The target is an XRE-family HTH domain DNA-binding transcriptional regulator from Enterobacterales: MVPKRLKEARMEAGLSQAKLSQLLSVEEGVNTRSRFSSYEVGRTEPPFSLVKKIAELLDYPANYFYTEDDDFAKAVLQFHRERTDPESNPHYNSVVIEARKLSSKLDKVRKTVAQLNEYLKE

The starting nanobody, numbered sequentially along its chain, is: DVQLVESGGGLVQPGGSLRLSCAASESIISLYNMAWYRQGPGEQRELVAVILRSGTTYYADSVKGRFTISRDNAKNMVYLLMSNLRPEDTAVYYCNRFSGGPWGQGTQVTVSS

Co-folded model of the target and the binder:
């Protein structure tokens, strides 16, 4: 695992090492914050199962944490973020998303017109 | 932008329960990890609970075992069921994407005898 990738992702999420450790229930008999500090400086290697949990929690692609080249890491992260952005995500049907937005707006308009029609008839 | 509206807060006695609701303006809540935060008087906003897109949940130690976060993607809703409430749970509660975003007005929860 590339240690600076863990630090970058954690800090972007606004989480302390202690808070991230607490959320993931990473329990040791001693200081769990010290475990994440050790990962971020490269003294110890986290198991891949833990990296997957971190990636899912922080909404980062797991391969980000194994990407040494800075420019490629940014590209990997951007591609992942574009996949979760409803307007730019190639894995989401943008037509379906826009249809849902239009349907919701149409329902609001229909309700408003129905209320107005009822008022005018009385 | 996704707009989030919190509701369901109120005044409750210690030991009581409340269910908070978070409605999104767009039917896209299933695309994000969602979270509840709270801010007590004179305090910084703190994370309370997270629910991932997968449905996996995480909790702050102070609420673990008492609070339950859930989502209903079909209704585009996120919920926080609060049980066994304590005076220290008194705060304005906010929902947001865990990755961040604009804050709503929140919903006030007051726990007092």
């Amino acid at each position: 695992m590339v240690p600076k990738r863990l630090k970058e992702a954690r800090m972007e999420a606004g989480l302390s090492q202690a808070k991230l450790s607490q959320l993931l229930s990473v329990e040791e008999g001693v200081n769990t914050r010290s475990r994440f500090s050790s990962y971020e400086v490269g003294r110890t290697e986290p198991p891949f199962s833990l990296v997957k949990k971190i990636a899912e929690l922080l909404d980062y692609p797991a391969n980000y944490f194994y990407t040494e080249d800075d420019d490629f890491a940014k590209a990997v992260l951007q591609f992942h973020r574009e996949r979760t952005d409803p307007e730019s995500n190639p894995h989401y049907n943008s037509v379906v998303i826009e249809a849902r937005k239009l349907s919701s707006k149409l329902d609001k308009v229909r309700k408003t017109v129905a209320q107005l029609n009822e008022y005018l008839k009385e | 932008d996704v707009q989030l509206v919190e509701s369901g807060g109120g005044l409750v006695q210690p030991g009581g329960s409340l269910r908070l609701s978070c409605a999104a303006s767009e039917s896209i809540i299933s695309l994000y990890n969602m979270a509840w935060y709270r801010q007590g008087p004179g305090e910084q906003r703190e994370l309370v609970a997270v629910i991932l897109r997968s449905g996996t949940t995480y909790y702050a130690d102070s609420v673990k075992g008492r609070f339950t976060i859930s989502r209903d993607n079909a209704k585009n809703m996120v919920y926080l069921l609060m049980s066994n409430l304590r005076p220290e749970d008194t705060a304005v509660y906010y929902c947001n994407r865990f990755s961040g975003g604009p804050w709503g007005q929140g919903t006030q929860v007051t726990v007092s005898s």

All structures and binding effects here are computed, not measured.

The first step makes the change L31Y in CDR1, and the short version is likely better binding. Tyr31 rests against the target's Pro86, as the leucine did, and the binder's Tyr32 now joins it there. Aromatic rings pair well with proline, which may explain the gain. This variant becomes the incumbent, the design on which further changes are made.

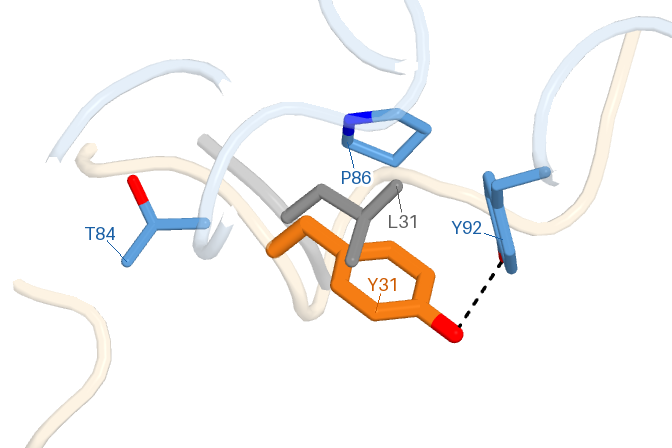
L31Y is shown beside target Thr84, Pro86 and Tyr92, with the old side chain gray, the new one orange and target residues blue. Each close-up shows one of several predicted models, with close polar atoms joined by dashes; the discussion ignores those that don't recur across predictions.

Next come L52T and R53K in CDR2 with F98L in CDR3, and the result is predicted to bind more tightly than the incumbent. Thr52 gives up packing against target Leu57 but adds a hydrogen bond to target Glu56. Lys53 preserves the salt bridge to target Asp59, while Leu98 retains target Leu57 and lets go of Leu15 and Leu58. Elsewhere, the binder trades hydrogen bonds to target Gln22 for bonds to target Lys19, and its Val50 settles against target Leu57. No single change can be credited, and all three are carried forward.

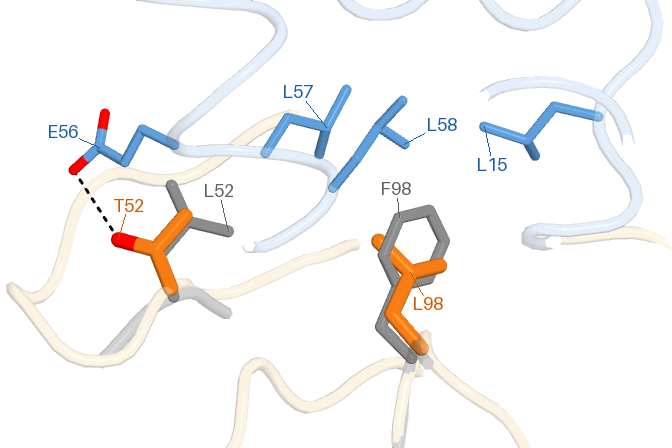
F98L and L52T are shown with target Leu15, Glu56, Leu57 and Leu58.

As I read the prediction, combining Y32I, N33I and S54Y is a large loss for binding. In the incumbent, Tyr32 engages target Asp85 and Pro86, Asn33 hydrogen-bonds to the target backbone at Glu56 and Leu57, and Ser54 bonds to that same glutamate. The variant cannot be placed reliably, so blaming the loss of these contacts is only an inference. The incumbent stays.

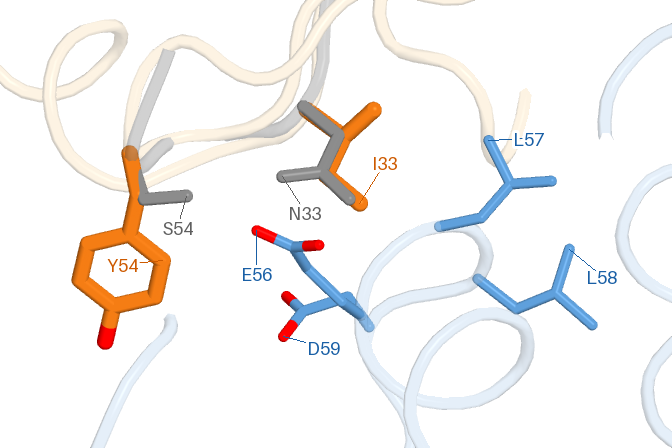
N33I and S54Y are laid onto the earlier design's pose beside target Glu56, Leu57, Leu58 and Asp59.

The reversion T52L appears inconsequential for predicted binding. Leucine cannot make threonine's hydrogen bond to target Glu56, but it recovers packing against target Leu57. The binder also regains its hydrogen bonds to target Gln22 while losing, among other contacts, the salt bridge from its Glu46 to target Lys19. These exchanges seem to cancel, and Thr52 is retained.

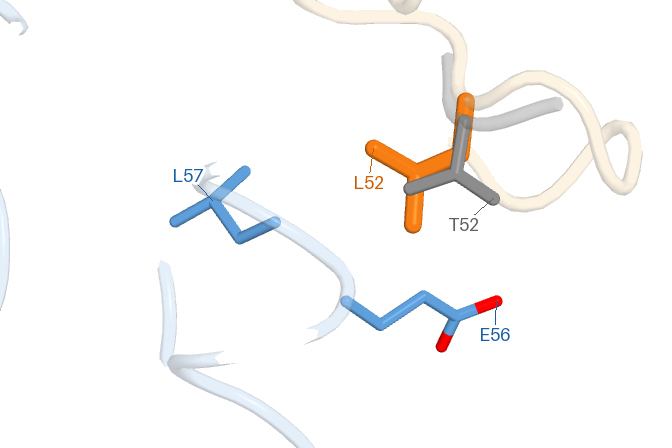
T52L is shown with target Glu56 and Leu57.

Relative to the incumbent, Y58R in CDR2 is predicted to disfavor complex formation. The tyrosine lies across a hydrophobic patch formed by the target's Leu23, Leu24 and Leu57. Arginine reaches the first two but not Leu57, and a flexible, charged side chain is probably a poor cover for this surface. A new salt bridge from binder Glu26 to target Arg100 does not compensate, and the change is dropped.

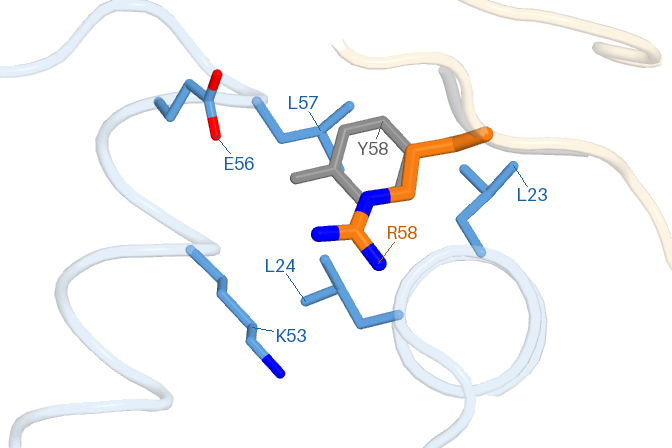
Y58R is shown with target Leu23, Leu24, Lys53, Glu56 and Leu57.

For N33R with L98V, the short version is likely much worse binding. The changes remove the asparagine that bonds to the target backbone and shorten the side chain resting on target Leu57. No trustworthy arrangement of the complex emerges, so the new contacts are unknown, and neither change is kept.

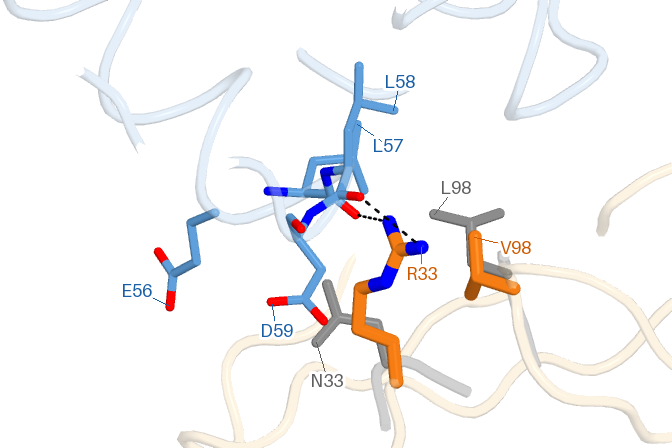
N33R and L98V are shown with target Glu56, Leu57, Leu58 and Asp59.

The next step evaluates Y31Q, Y32S and K53D, and the resulting binder is modelled as far looser than the incumbent. Gln31 meets target Thr84 instead of Pro86, and Ser32 has no stable partner. Asp53 finds a salt bridge with target Arg83, but places a negative charge beside target Asp59, the lysine's former partner. Both lost aromatic packing and charge repulsion could contribute, and the set is discarded.

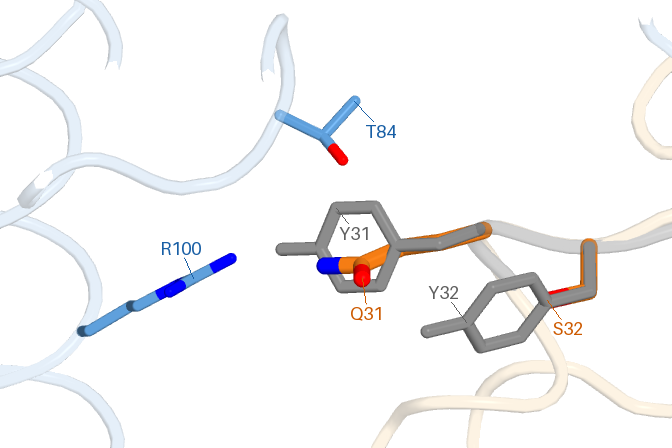
Y31Q and Y32S are shown with target Thr84 and Arg100, the old binder laid onto the new pose.

In my reading, Y32G alone is a predicted loss for binding. The tyrosine hydrogen-bonds to target Asp85 and lies against both it and Pro86, whereas glycine only grazes target Asp59. The binder's Tyr31 picks up some packing on Asp85, but its Arg97 loses a salt bridge to target Glu87. Tyr32 thus seems to secure this part of the interface, and it stays.

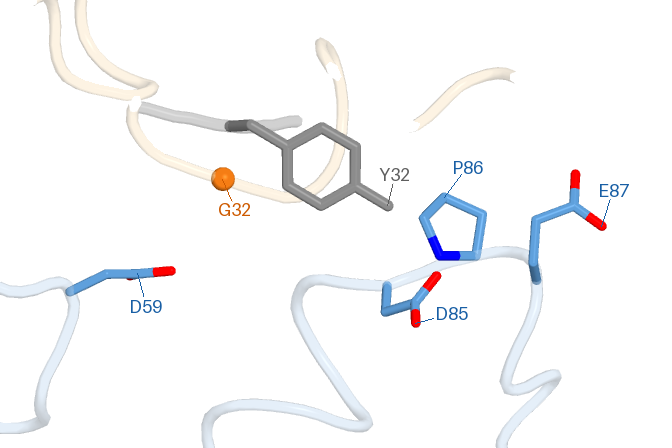
Y32G is shown with target Asp59, Asp85, Pro86 and Glu87.

Together, N33I and S54H appear strongly detrimental to computed binding. His54 maintains serine's hydrogen bond to target Glu56. Ile33, lacking a polar side chain, abandons the bonds to the target backbone and sits against target Asp59, while binder Tyr32 loses its bond to target Asp85 and its contact with Pro86. Suspicion falls mainly on position 33, although this step does not isolate it. Both changes are rejected.

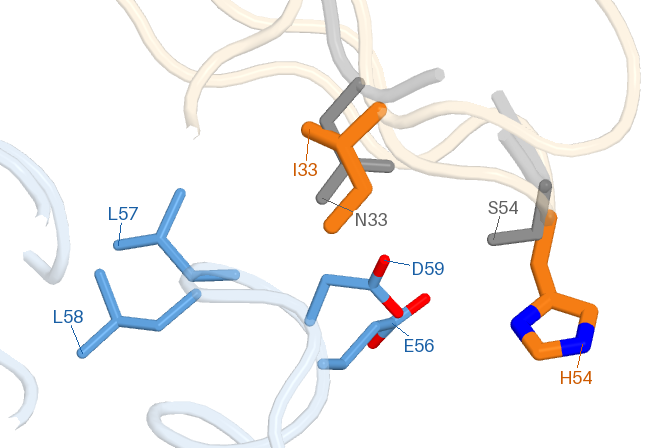
N33I and S54H are shown with target Glu56, Leu57, Leu58 and Asp59.

Compared with the incumbent, the combination of Y32E, T52Y and Y58L is expected to disfavor complex formation severely. The variant has no dependable docked position, so any explanation rests on the old contacts. Glu32 would bring like charge toward target Asp85, Tyr52 might crowd target Glu56, and Leu58 would offer the target's leucine patch less surface. The incumbent is unchanged.

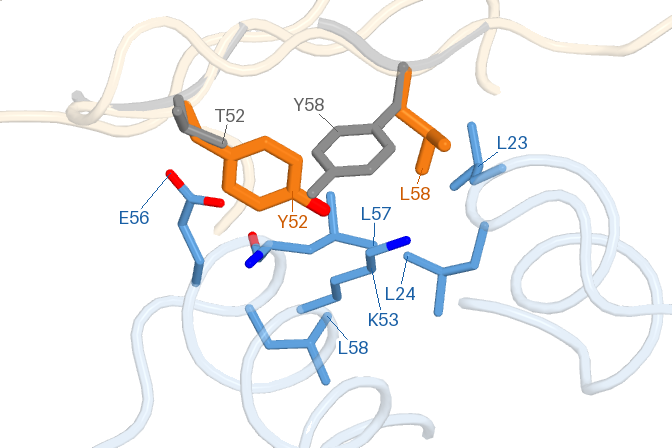
Y58L and T52Y are laid onto the earlier design's pose beside target Leu23, Leu24, Lys53, Glu56, Leu57 and Leu58.

The brief verdict on S54G with Y58L is likely far worse binding. Glycine lacks the hydroxyl that bonded to target Glu56 and now scarcely reaches it. The binder's Leu58 still meets target Leu23 and Leu57, but misses Leu24. CDR2 therefore gives up a polar contact and some hydrophobic coverage at once, either of which may matter, and the pair is set aside.

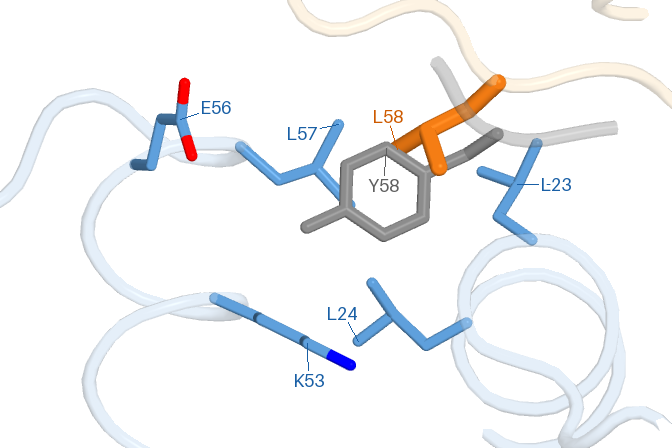
Y58L is shown with target Leu23, Leu24, Lys53, Glu56 and Leu57.

When Y58F and S99K are evaluated together, the result is a tighter predicted binder than the incumbent. Phe58 covers target Leu23, Leu24 and Leu57 just as tyrosine did, suggesting that the hydroxyl is dispensable. In CDR3, where Ser99 had no lasting contact, Lys99 forms salt bridges with target Asp85 and Glu87. Binder Thr56 also gains packing against target Glu56. The added charge pairing is a plausible cause, though the two changes are not tested separately. This variant becomes the incumbent.

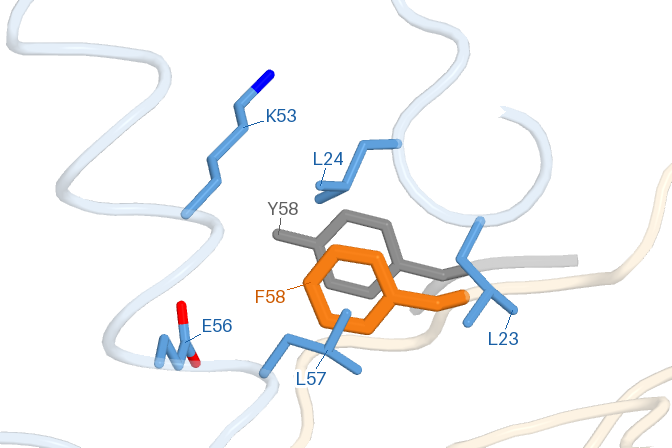
Y58F is shown with target Leu23, Leu24, Lys53, Glu56 and Leu57.

To my eye, T52H with Y59M is a heavy loss for modelled binding. The incumbent's Thr52 bonds to and presses against target Glu56, whereas its Tyr59 only brushes target Gln22 and Leu23. That makes the histidine the likelier culprit, but there is no reliable structure of the variant complex to confirm it. Neither change is adopted.

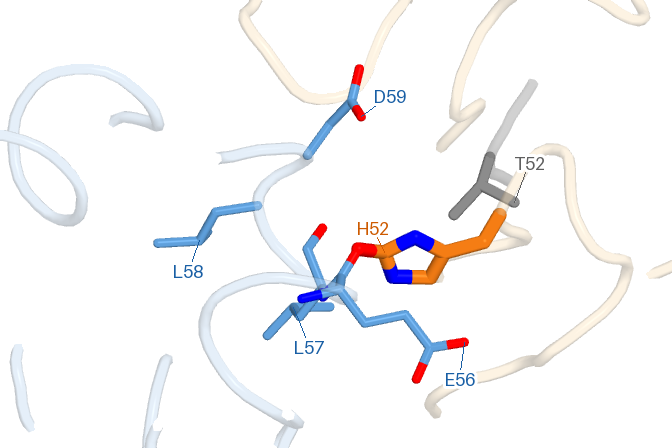
T52H is shown with target Glu56, Leu57, Leu58 and Asp59.

I28D in CDR1 appears to make no real difference to predicted binding. The isoleucine makes only glancing contact with target Arg100. Aspartate could in principle pair with that arginine, but it forms no persistent contact, which suggests a peripheral position. Ile28 remains.

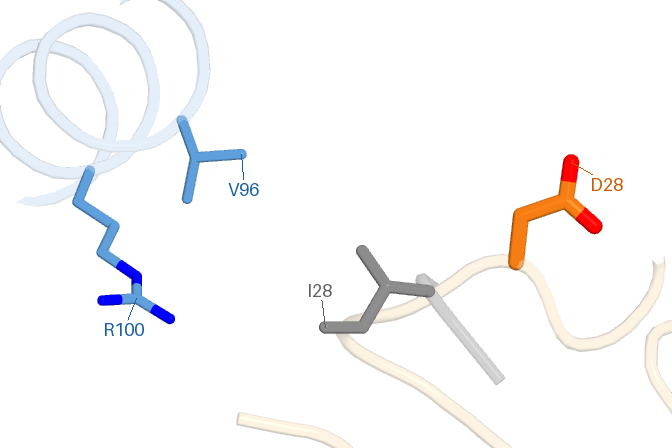
I28D is shown with target Val96 and Arg100.

Against the incumbent, T52I with F58L is computed to disfavor complex formation. Ile52 exchanges the hydrogen bond to target Glu56 for packing on target Leu57, while the binder's Leu58 merely skims the leucine patch that phenylalanine covered. Because the similar exchange in T52L was neutral, losing the ring is the more probable cause. The incumbent stands.

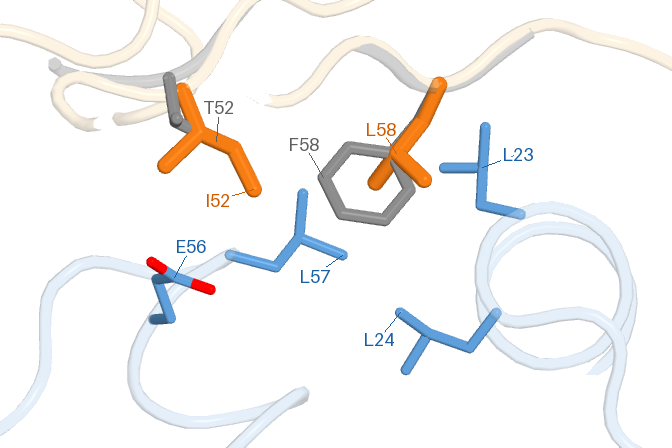
F58L and T52I are shown with target Leu23, Leu24, Glu56 and Leu57, the old binder laid onto the new pose.

For T52H alone, the short version is likely far worse binding. Threonine fits closely against target Glu56, and with histidine in its place no credible binding geometry is found. Since leucine is tolerated here, the missing hydroxyl is an insufficient explanation, and the rigid ring may simply not fit. This change would suffice to explain the earlier result with Y59M, and it is not kept.

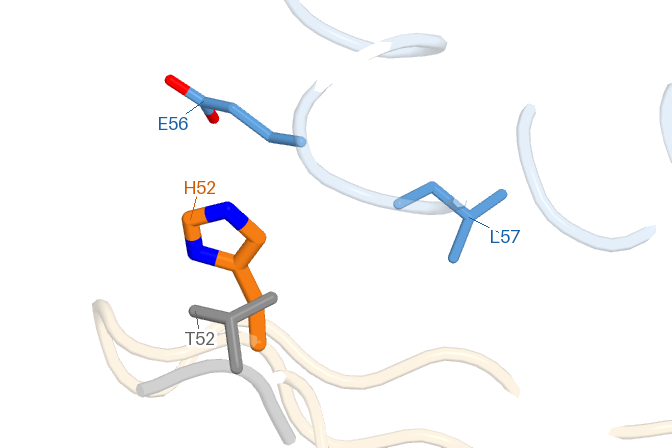
T52H is shown with target Glu56 and Leu57.

N33R is then evaluated by itself, and the resulting binder is predicted to be much looser than the incumbent. Arginine still bonds to the target backbone, but at Leu57 and Leu58 instead of Glu56 and Leu57, and it leans on target Leu58 and Asp59. Meanwhile, binder Tyr32 loses its packing on target Asp85, and binder Lys99 loses its salt bridge to target Glu87 and approaches the like-charged target Arg81. The longer side chain seems to disturb the surrounding interface, and Asn33 is retained.

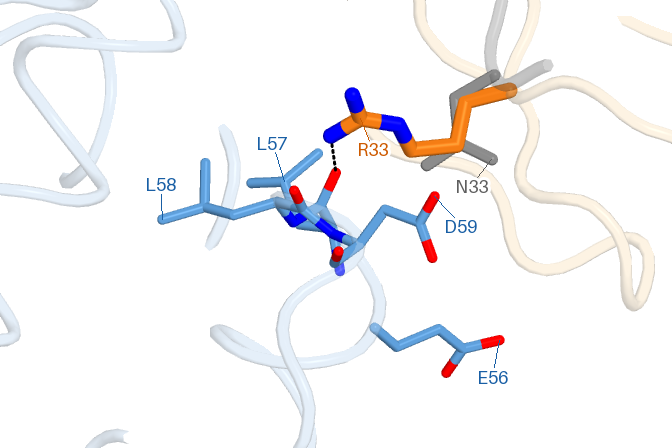
N33R is shown with target Glu56, Leu57, Leu58 and Asp59.

The best design overall carries L31Y, L52T, R53K, Y58F, F98L and S99K. It is predicted to bind far better than the starting nanobody, and its interface is modelled with confidence.

Its sequence is: DVQLVESGGGLVQPGGSLRLSCAASESIISYYNMAWYRQGPGEQRELVAVITKSGTTFYADSVKGRFTISRDNAKNMVYLLMSNLRPEDTAVYYCNRLKGGPWGQGTQVTVSS

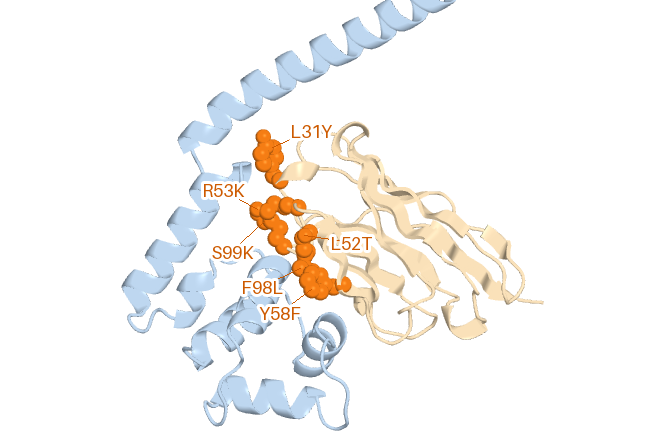
The whole final complex is shown with the target pale blue, the binder pale orange and the side chains that differ from the start as orange spheres.

The predictions favor a binder that engages three regions of this target. The first is the hydrophobic patch of Leu23, Leu24 and Leu57, which is best covered by an aromatic ring at binder position 58, with Leu47, Val50 and Leu98 of the binder packing nearby. Phenylalanine and tyrosine both serve, whereas every variant with arginine or leucine at 58 fares worse.

The second runs from target Glu56 to Asp59 and favors compact polar partners. The binder's Asn33 bonds to the backbone here, and every variant that replaces it with isoleucine or arginine fares far worse. Binder Thr52, Ser54 and Thr56 hydrogen-bond to the glutamate, although position 52 accepts leucine about as well. Histidine should be avoided there. Lysine or arginine at binder position 53 complements the aspartate, while an acidic residue risks repulsion.

The third comprises target Asp85, Pro86 and Glu87. Here the predictions favor tyrosines at binder positions 31 and 32 against the proline, with the binder's Arg97 and Lys99 supplying positive charge to the flanking acids. Stripping away those rings is best avoided, as is any nearby substitution that loosens the hold of binder Tyr32 on this segment.